# Designing a minibinder against cyclic pyranopterin monophosphate synthase

The target is cyclic pyranopterin monophosphate synthase.

Target sequence: MSDRLSHADEAGRARMVDVSGKPETSRRALAEARLTFSAGILARVLSGDLPKGAVLETARLAGVMGAKRTSDLIPMCHPLRISEVRVEFEPAGEDVLRVEAEVRAVDRTGVEMEALCAASVAALTVYDMVKAVDRGLRMDGLLLLEKDGGKSGPWRRDG

Starting binder sequence: GAEEELNRLGKALLRLLRKHLQSNDEAERDRARDEARRVLEARRRAAADDDVSPETSYDATIFERRMERILNQ

This is the structural model for those sequences.
Amino acid sequence: MSDRLSHADEAGRARMVDVSGKPETSRRALAEARLTFSAGILARVLSGDLPKGAVLETARLAGVMGAKRTSDLIPMCHPLRISEVRVEFEPAGEDVLRVEAEVRAVDRTGVEMEALCAASVAALTVYDMVKAVDRGLRMDGLLLLEKDGGKSGPWRRDG
Amino acid sequence: GAEEELNRLGKALLRLLRKHLQSNDEAERDRARDEARRVLEARRRAAADDDVSPETSYDATIFERRMERILNQ
Repeated sequence: MSDRLSHADEAGRARMVDVSGKPETSRRALAEARLTFSAGILARVLSGDLPKGAVLETARLAGVMGAKRTSDLIPMCHPLRISEVRVEFEPAGEDVLRVEAEVRAVDRTGVEMEALCAASVAALTVYDMVKAVDRGLRMDGLLLLEKDGGKSGPWRRDG
Repeated sequence: GAEEELNRLGKALLRLLRKHLQSNDEAERDRARDEARRVLEARRRAAADDDVSPETSYDATIFERRMERILNQ
């Protein structure tokens, strides 16, 4: 029988997907995570009053680390040669921060998991550095927004 | 002041670590790593300054230990 999951062999054991026959292409993915703060806390983060500008710079570093360590954390992901990770932060209302992560590589598989990991690890780093002053802080979403470079063409999340 | 210098060096270190981890050019990664080590040492010296409060010096030590771990990965 050959109707097994793509990540399993004949005995049902997990294995990485074989991509050796696929062409290397330019791959891009964009993901977001959202953090919701208690009233007033986001303004303090952005102004540097409480965790100084180092919160966002530390989170940006963590996002790069998250993207590059994805195959260490997500067992079925192939190691990839990532060419770029960009992490940005944008207020989305009074108490919501959007964390955006864009990942690019030239490889045989897409980078959507790398983008998701980058966004999530960056957001968790903000969470960790702010939690002492905002016990109610939460992460409210982790979404893939866009991907490019696969055979099925560009994909974008409807908004 | 001395605490402002610590903040400046900390931000520089974070940017250099990001460059070290992200660059596809091995020579560029090596240069960023070497500069990050020099900045880390300068920050350690600044944190040991008598004008730095004990609380600030302790926080700097924790930060430096964490950044050094990343640099050595």

All structures and outcomes here are computed, with each verdict resting on the score of a predicted interface rather than on an experiment.

## Ala10, Ala14 and Val64

With alanine in place of both Gly10 and Leu14, and valine in place of Glu64, the binder is about level with the start by the score. In the binder's first helix, Leu14 lies against target Glu57 and Thr58, whereas the shorter alanine reaches only Glu57. Binder Lys11 and Arg15 gain contact with that glutamate, perhaps compensating. Ala10 grazes target Ala54, and position 64 makes no lasting contact. The start remains the running best.

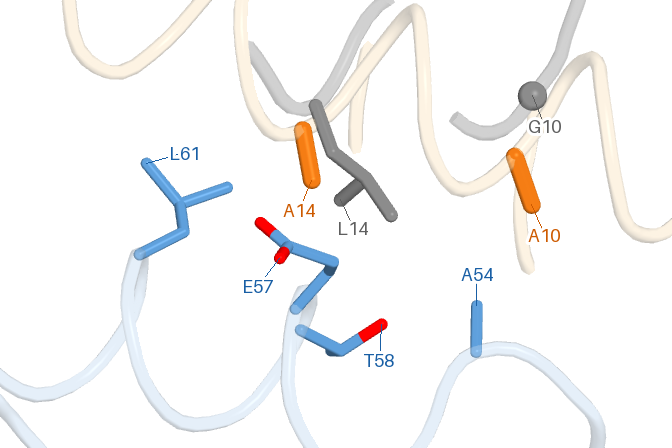
Alanine at binder positions 10 and 14 near target Ala54, Glu57 and Thr58, with old side chains gray, new ones orange and target residues blue. The close-ups each come from a single predicted structure, whose polar contacts are dashed; a bond that most other predictions lack is treated as absent in the text.

## Lys18, Arg21 and Lys73

Lysine in place of Arg18 and Gln73, with arginine in place of Leu21, is predicted to diminish binding sharply. In the running best, Arg18 forms a salt bridge with target Glu57, Leu21 rests on target Met65, and Gln73 hydrogen-bonds to target Arg69. The variant cannot be placed reliably, possibly because it brings positive charge toward target Lys68 and Arg69.

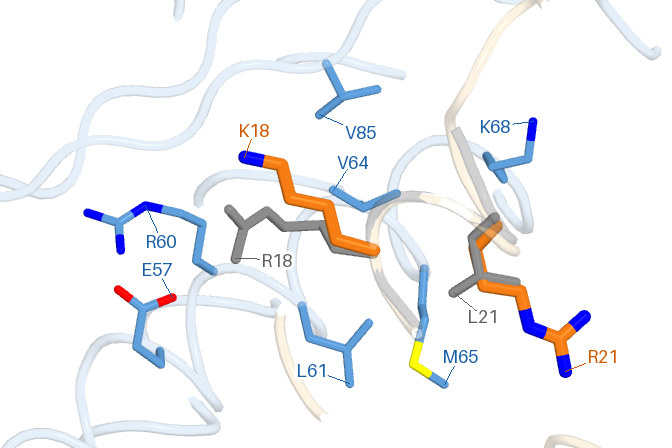
Lys18 and Arg21, overlaid on the earlier pose, near target Glu57, Met65 and Lys68.

## Met14, Ile15 and Arg22

Methionine in place of Leu14, isoleucine in place of Arg15 and arginine in place of Gln22 make a far inferior variant by the score. Gln22 normally touches target Val64 and Val85 and hydrogen-bonds to the latter's backbone. A long, charged arginine may suit this greasy spot poorly, though the new geometry is uncertain.

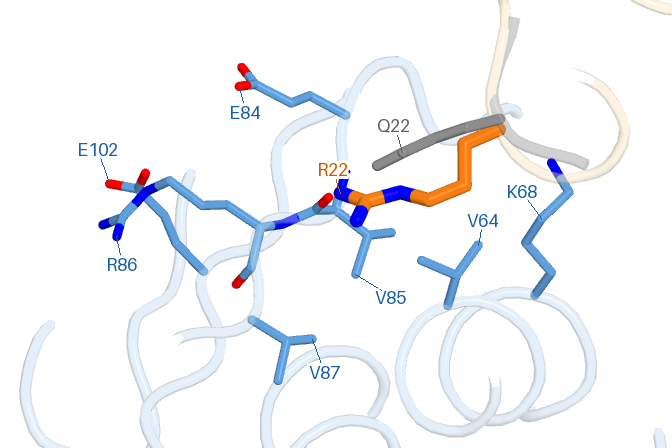
Arg22, superimposed on the earlier pose, near target Val64 and Val85.

## Tyr18, Phe59 and Val71

Affinity is expected to fall with tyrosine in place of Arg18, phenylalanine in place of Asp59 and valine in place of Leu71. Of the replaced residues, only Arg18 steadily engages the target, at Glu57, Arg60 and Leu61. The others belong to the binder's third helix. Without a dependable model, the loss cannot be assigned to one substitution.

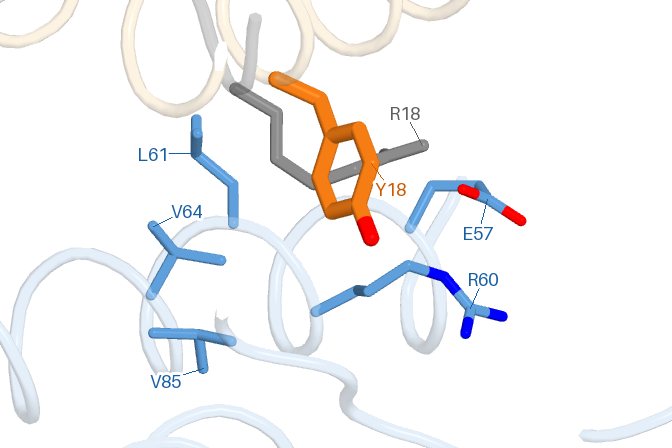
Tyrosine in place of Arg18, near target Glu57, Arg60 and Leu61.

## Asn14, Asn18 and Val21

Asparagine in place of Leu14 and Arg18, plus valine in place of Leu21, is expected to reduce affinity greatly. The original side chains run along the target helix from Glu57 to Met65. No trustworthy pose emerges, but these shorter and mostly polar replacements would plausibly cover that helix less well.

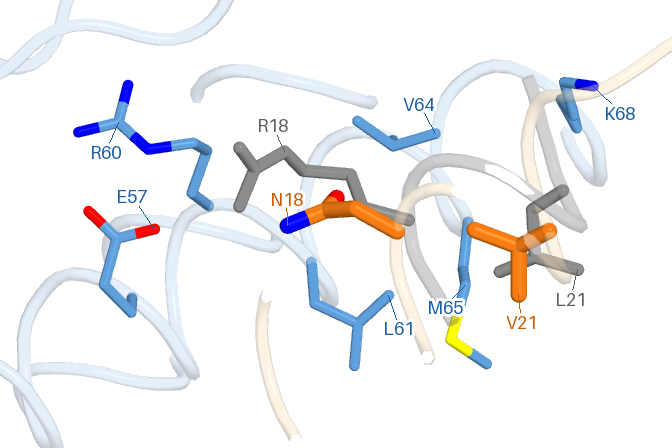
Asn18 and Val21 with target Glu57, Leu61 and Met65.

## Glu17, Lys18 and Pro21

The variant with glutamate in place of Leu17, lysine in place of Arg18 and proline in place of Leu21 is far inferior by the score. Its placement is unresolved. Leu17 ordinarily meets target Leu61, where burying a charge would be costly. Proline lacks an amide hydrogen and may also distort the binder's first helix.

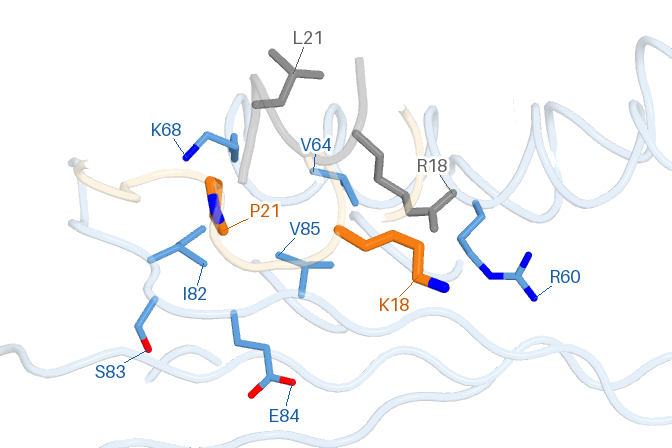
Lys18 and Pro21, overlaid on the earlier pose, near target Arg60, Val64 and Lys68.

## Phe18, Trp22 and Tyr73

Predicted binding drops steeply with phenylalanine in place of Arg18, tryptophan in place of Gln22 and tyrosine in place of Gln73. The old residues make polar contacts with target Glu57, Val85 and Arg69, respectively. Bulky rings may fail to replace these, although no reliable complex shows how they sit.

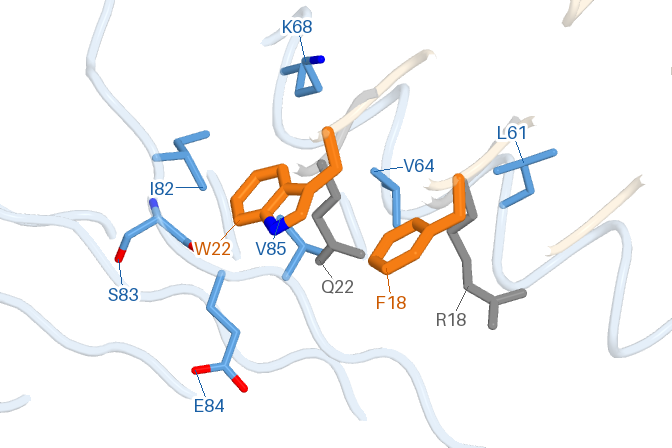
Phe18 and Trp22 with target Leu61, Val64 and Val85.

## Val21, Ile22 and Thr24

Valine in place of Leu21, isoleucine in place of Gln22 and threonine in place of Asn24 are predicted to diminish binding. Gln22 and the loop residue Asn24 normally hydrogen-bond to the backbone of a target strand, at Val85 and Ser83. The new arrangement is uncertain, but all three replacements branch close to the backbone and could hinder that approach.

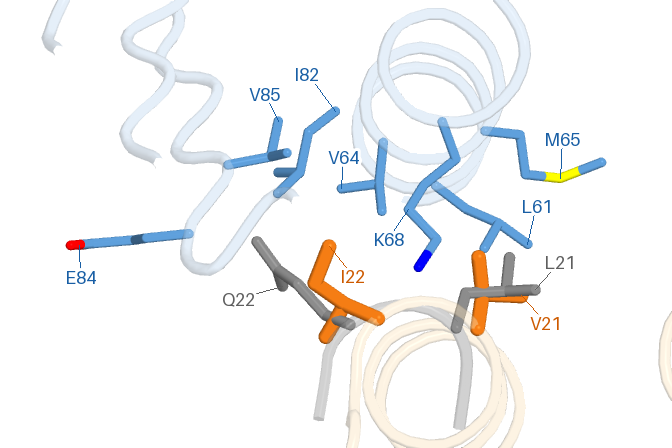
Val21 and Ile22 with target Val64, Met65 and Val85.

## Thr11, Ile18 and Tyr22

A large loss of affinity is expected from threonine in place of Lys11, isoleucine in place of Arg18 and tyrosine in place of Gln22. Lys11 only brushes target Ala54, so removing the salt bridge at binder position 18 or crowding position 22 seems the likelier cause. The modelled pose is too doubtful to confirm either.

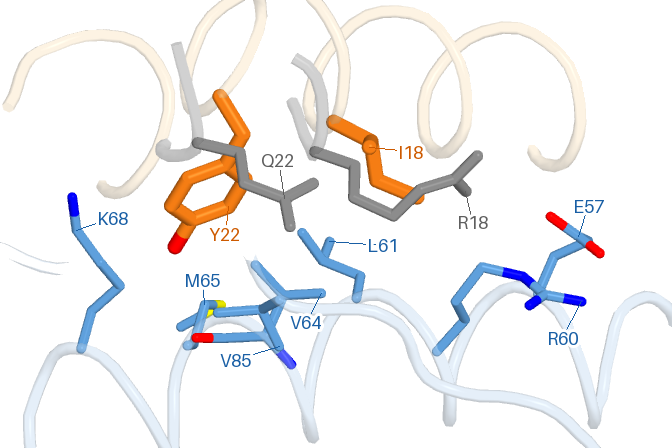
Ile18 and Tyr22 with target Glu57, Val64 and Val85.

## Met17, Phe18 and Ile24

Methionine in place of Leu17, phenylalanine in place of Arg18 and isoleucine in place of Asn24 prove far inferior by the score. No clear binding mode appears. The nonpolar side chains at 18 and 24 cannot reproduce the polar links to target Glu57 and Ser83, which may contribute.

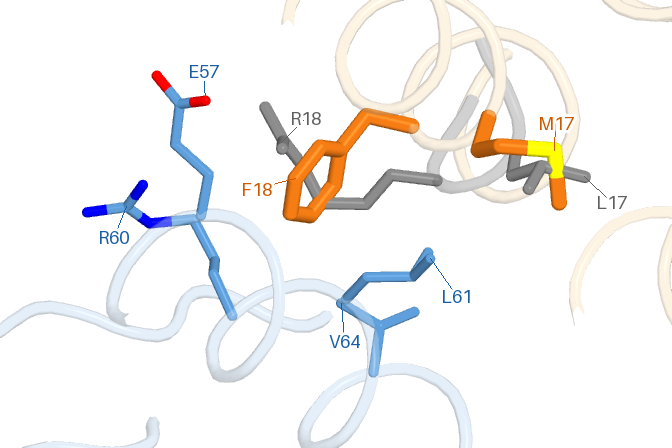
Met17 and Phe18 with target Glu57, Arg60 and Leu61.

## Asp7, Glu67 and Glu73

Aspartate in place of Asn7, with glutamate in place of Met67 and Gln73, is predicted to diminish binding severely. Glu73 could in principle pair with target Arg69, but no credible pose supports this. Met67 lightly touches target Leu61, so a charge there may be unwelcome.

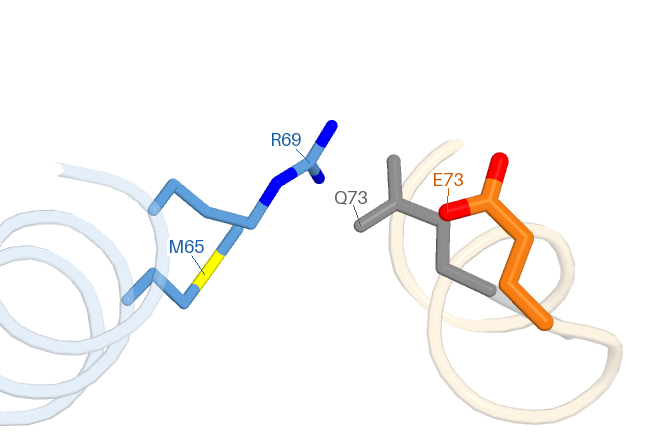
Glu73, superimposed on the earlier pose, near target Met65 and Arg69.

## Gln26, Asn49 and Ile64

With glutamine in place of Glu26, asparagine in place of Asp49 and isoleucine in place of Glu64, the binder is inferior by the score. None of the original residues steadily touches the target, yet the placement becomes unreliable. The contacts do not explain this result.

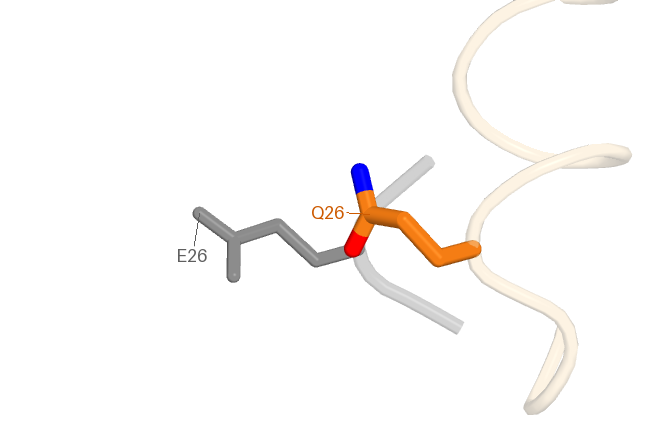
Glutamine in place of Glu26, with no target residue near enough to draw.

## Gly15, Glu17 and Glu18

Glycine in place of Arg15, with glutamate in place of Leu17 and Arg18, is expected to reduce affinity. Although the geometry is unsettled, Glu18 could repel target Glu57, which Arg18 attracts. Glu17 is also a poor chemical match for target Leu61, and glycine may loosen the binder's helix.

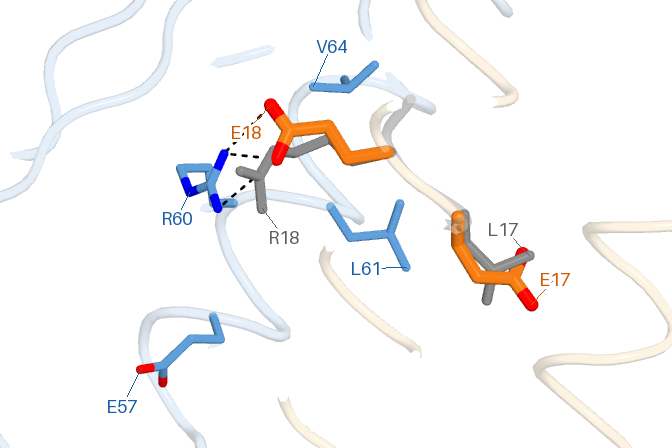
Glu17 and Glu18 with target Glu57, Arg60 and Leu61.

## Tyr18, Ser22 and Lys61

Tyrosine in place of Arg18, serine in place of Gln22 and lysine in place of Thr61 are predicted to boost binding greatly. Tyr18 lies against target Arg60 and Val64 and hydrogen-bonds to the backbone of target Val87. Unlike Arg18, it puts no positive charge beside Arg60, and binder Arg15 takes over the salt bridge to target Glu57. Ser22 bonds backbone to backbone with target Val85, while binder Asn24 gains a hydrogen bond to target Glu84. Binder Lys61 makes no lasting contact.

Tyr18 also appears in an inferior variant that retains Gln22, so context matters. The small serine may leave room for the ring, but no variant isolates this. All three substitutions are carried forward in the new running best.

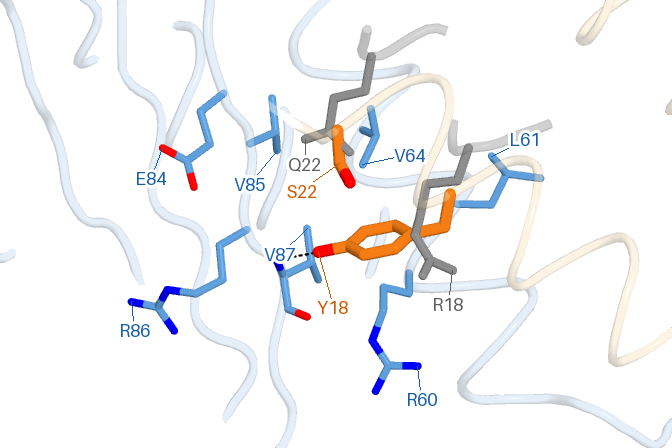
Tyr18 and Ser22 with target Arg60, Val64, Val85 and Val87.

## Thr23, Val46 and Ala57

Adding threonine in place of Ser23, valine in place of Ala46 and alanine in place of Ser57 gives a superior binder by the score. Ser23 skims target Ser83, and Thr23 skims target Glu84 as well. Binder positions 46 and 57 have no steady contact.

Binder Tyr18 adds a hydrogen bond to the target's Val85 backbone, and Asn24 now pairs backbones with target Ser83 while losing its bond to Glu84. Binder Leu21 and Ser22 lose contact with target Val64. A better fit along the strand may outweigh these losses. This variant becomes the running best.

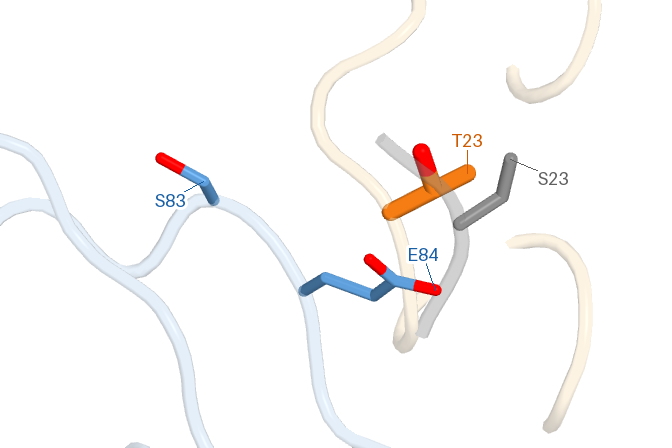
Threonine in place of Ser23, beside target Ser83 and Glu84.

## Glu14, Gln15 and Phe17

Glutamate in place of Leu14, glutamine in place of Arg15 and phenylalanine in place of Leu17 are expected to reduce affinity sharply. Target Glu57 would lose its salt bridge to Arg15 and acquire an acidic neighbour, while Phe17 may crowd target Leu61. These remain inferences, since the complex is poorly defined.

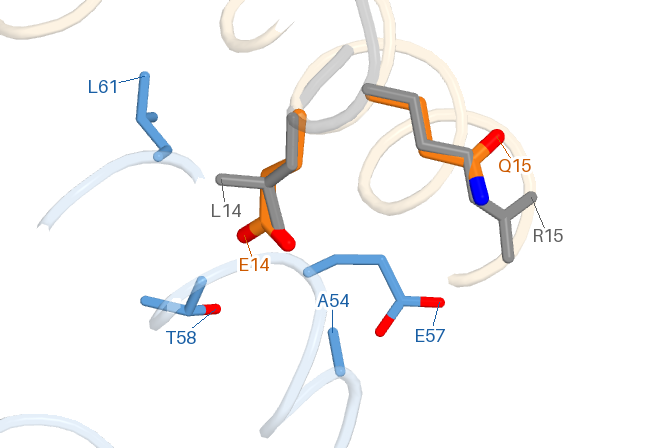
Glu14 and Gln15, overlaid on the earlier pose, near target Glu57 and Thr58.

## Met15, Pro17 and Tyr24

By the score, methionine in place of Arg15, proline in place of Leu17 and tyrosine in place of Asn24 are far inferior to the running best. No convincing pose results. Methionine cannot form the salt bridge to target Glu57, proline probably disrupts the binder's first helix, and tyrosine may disturb the pairing with target Ser83.

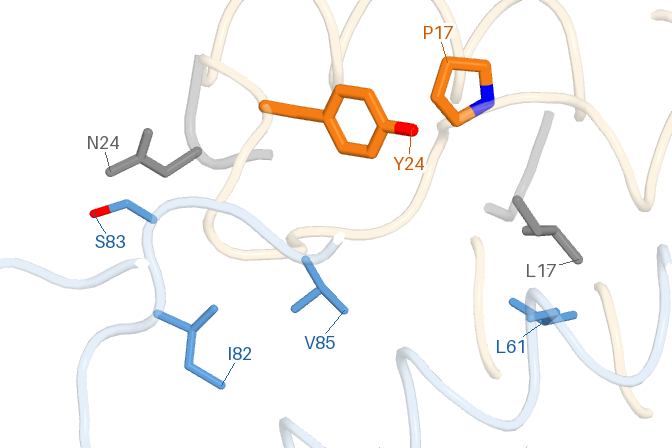
Pro17 and Tyr24, superimposed on the earlier pose, near target Leu61 and Ser83.

## Phe18, Val70 and Ser73

Phenylalanine in place of Tyr18, valine in place of Ile70 and serine in place of Gln73 are predicted to diminish binding. Phe18 still rests on target Arg60 and Val64 but, lacking the hydroxyl, loses the hydrogen bonds to target Val85 and Val87. Val70 keeps the contact with target Met65, and Ser73 still grazes target Arg69. The missing hydroxyl is thus the likeliest cause, apparently outweighing new packing of binder Leu21 against target Val64 and Lys68.

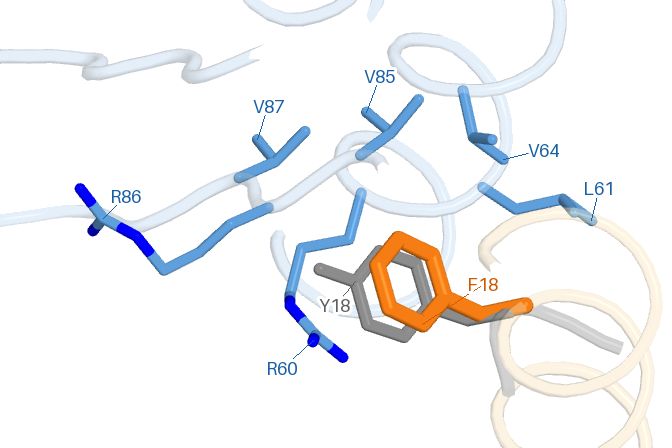
Phenylalanine in place of Tyr18, near target Arg60, Val64, Val85 and Val87.

## The final design and what the target wants

The overall best combines Tyr18, Ser22, Thr23, Val46, Ala57 and Lys61. It is far superior to the start by the score, and its interface is confidently predicted.

Final sequence: GAEEELNRLGKALLRLLYKHLSTNDEAERDRARDEARRVLEARRRVAADDDVSPETAYDAKIFERRMERILNQ

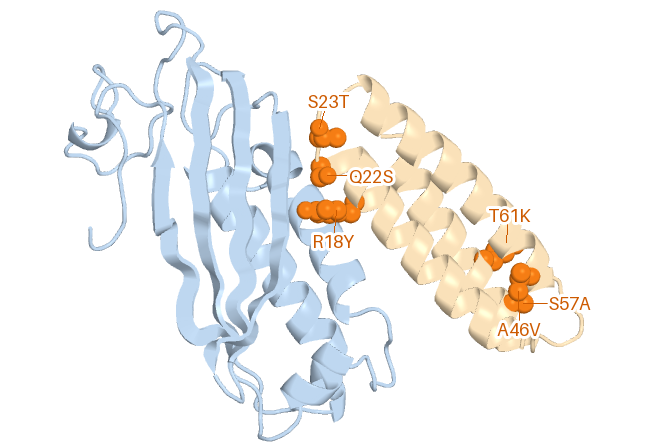
The final complex, with the target pale blue, the binder pale orange and side chains that differ from the start as orange spheres.

The predictions favor a binder that grips both the target's helix and its neighbouring strand. Against the helix, they favor hydrophobic side chains at binder positions 14, 17 and 70, meeting target Thr58, Leu61 and Met65, with Arg15 opposite target Glu57 and Leu21 beside target Lys68. Toward the strand, they favor tyrosine at 18 for both ring and hydroxyl, together with a small serine at 22 and asparagine at 24, whose backbones bond to the target's.

Because substitutions come in groups, the warnings are tentative. The predictions disfavor proline in the binder's first helix, acidic residues at 14, 17 or 18, bulky replacements at 22 or 24, and loss of the Tyr18 hydroxyl.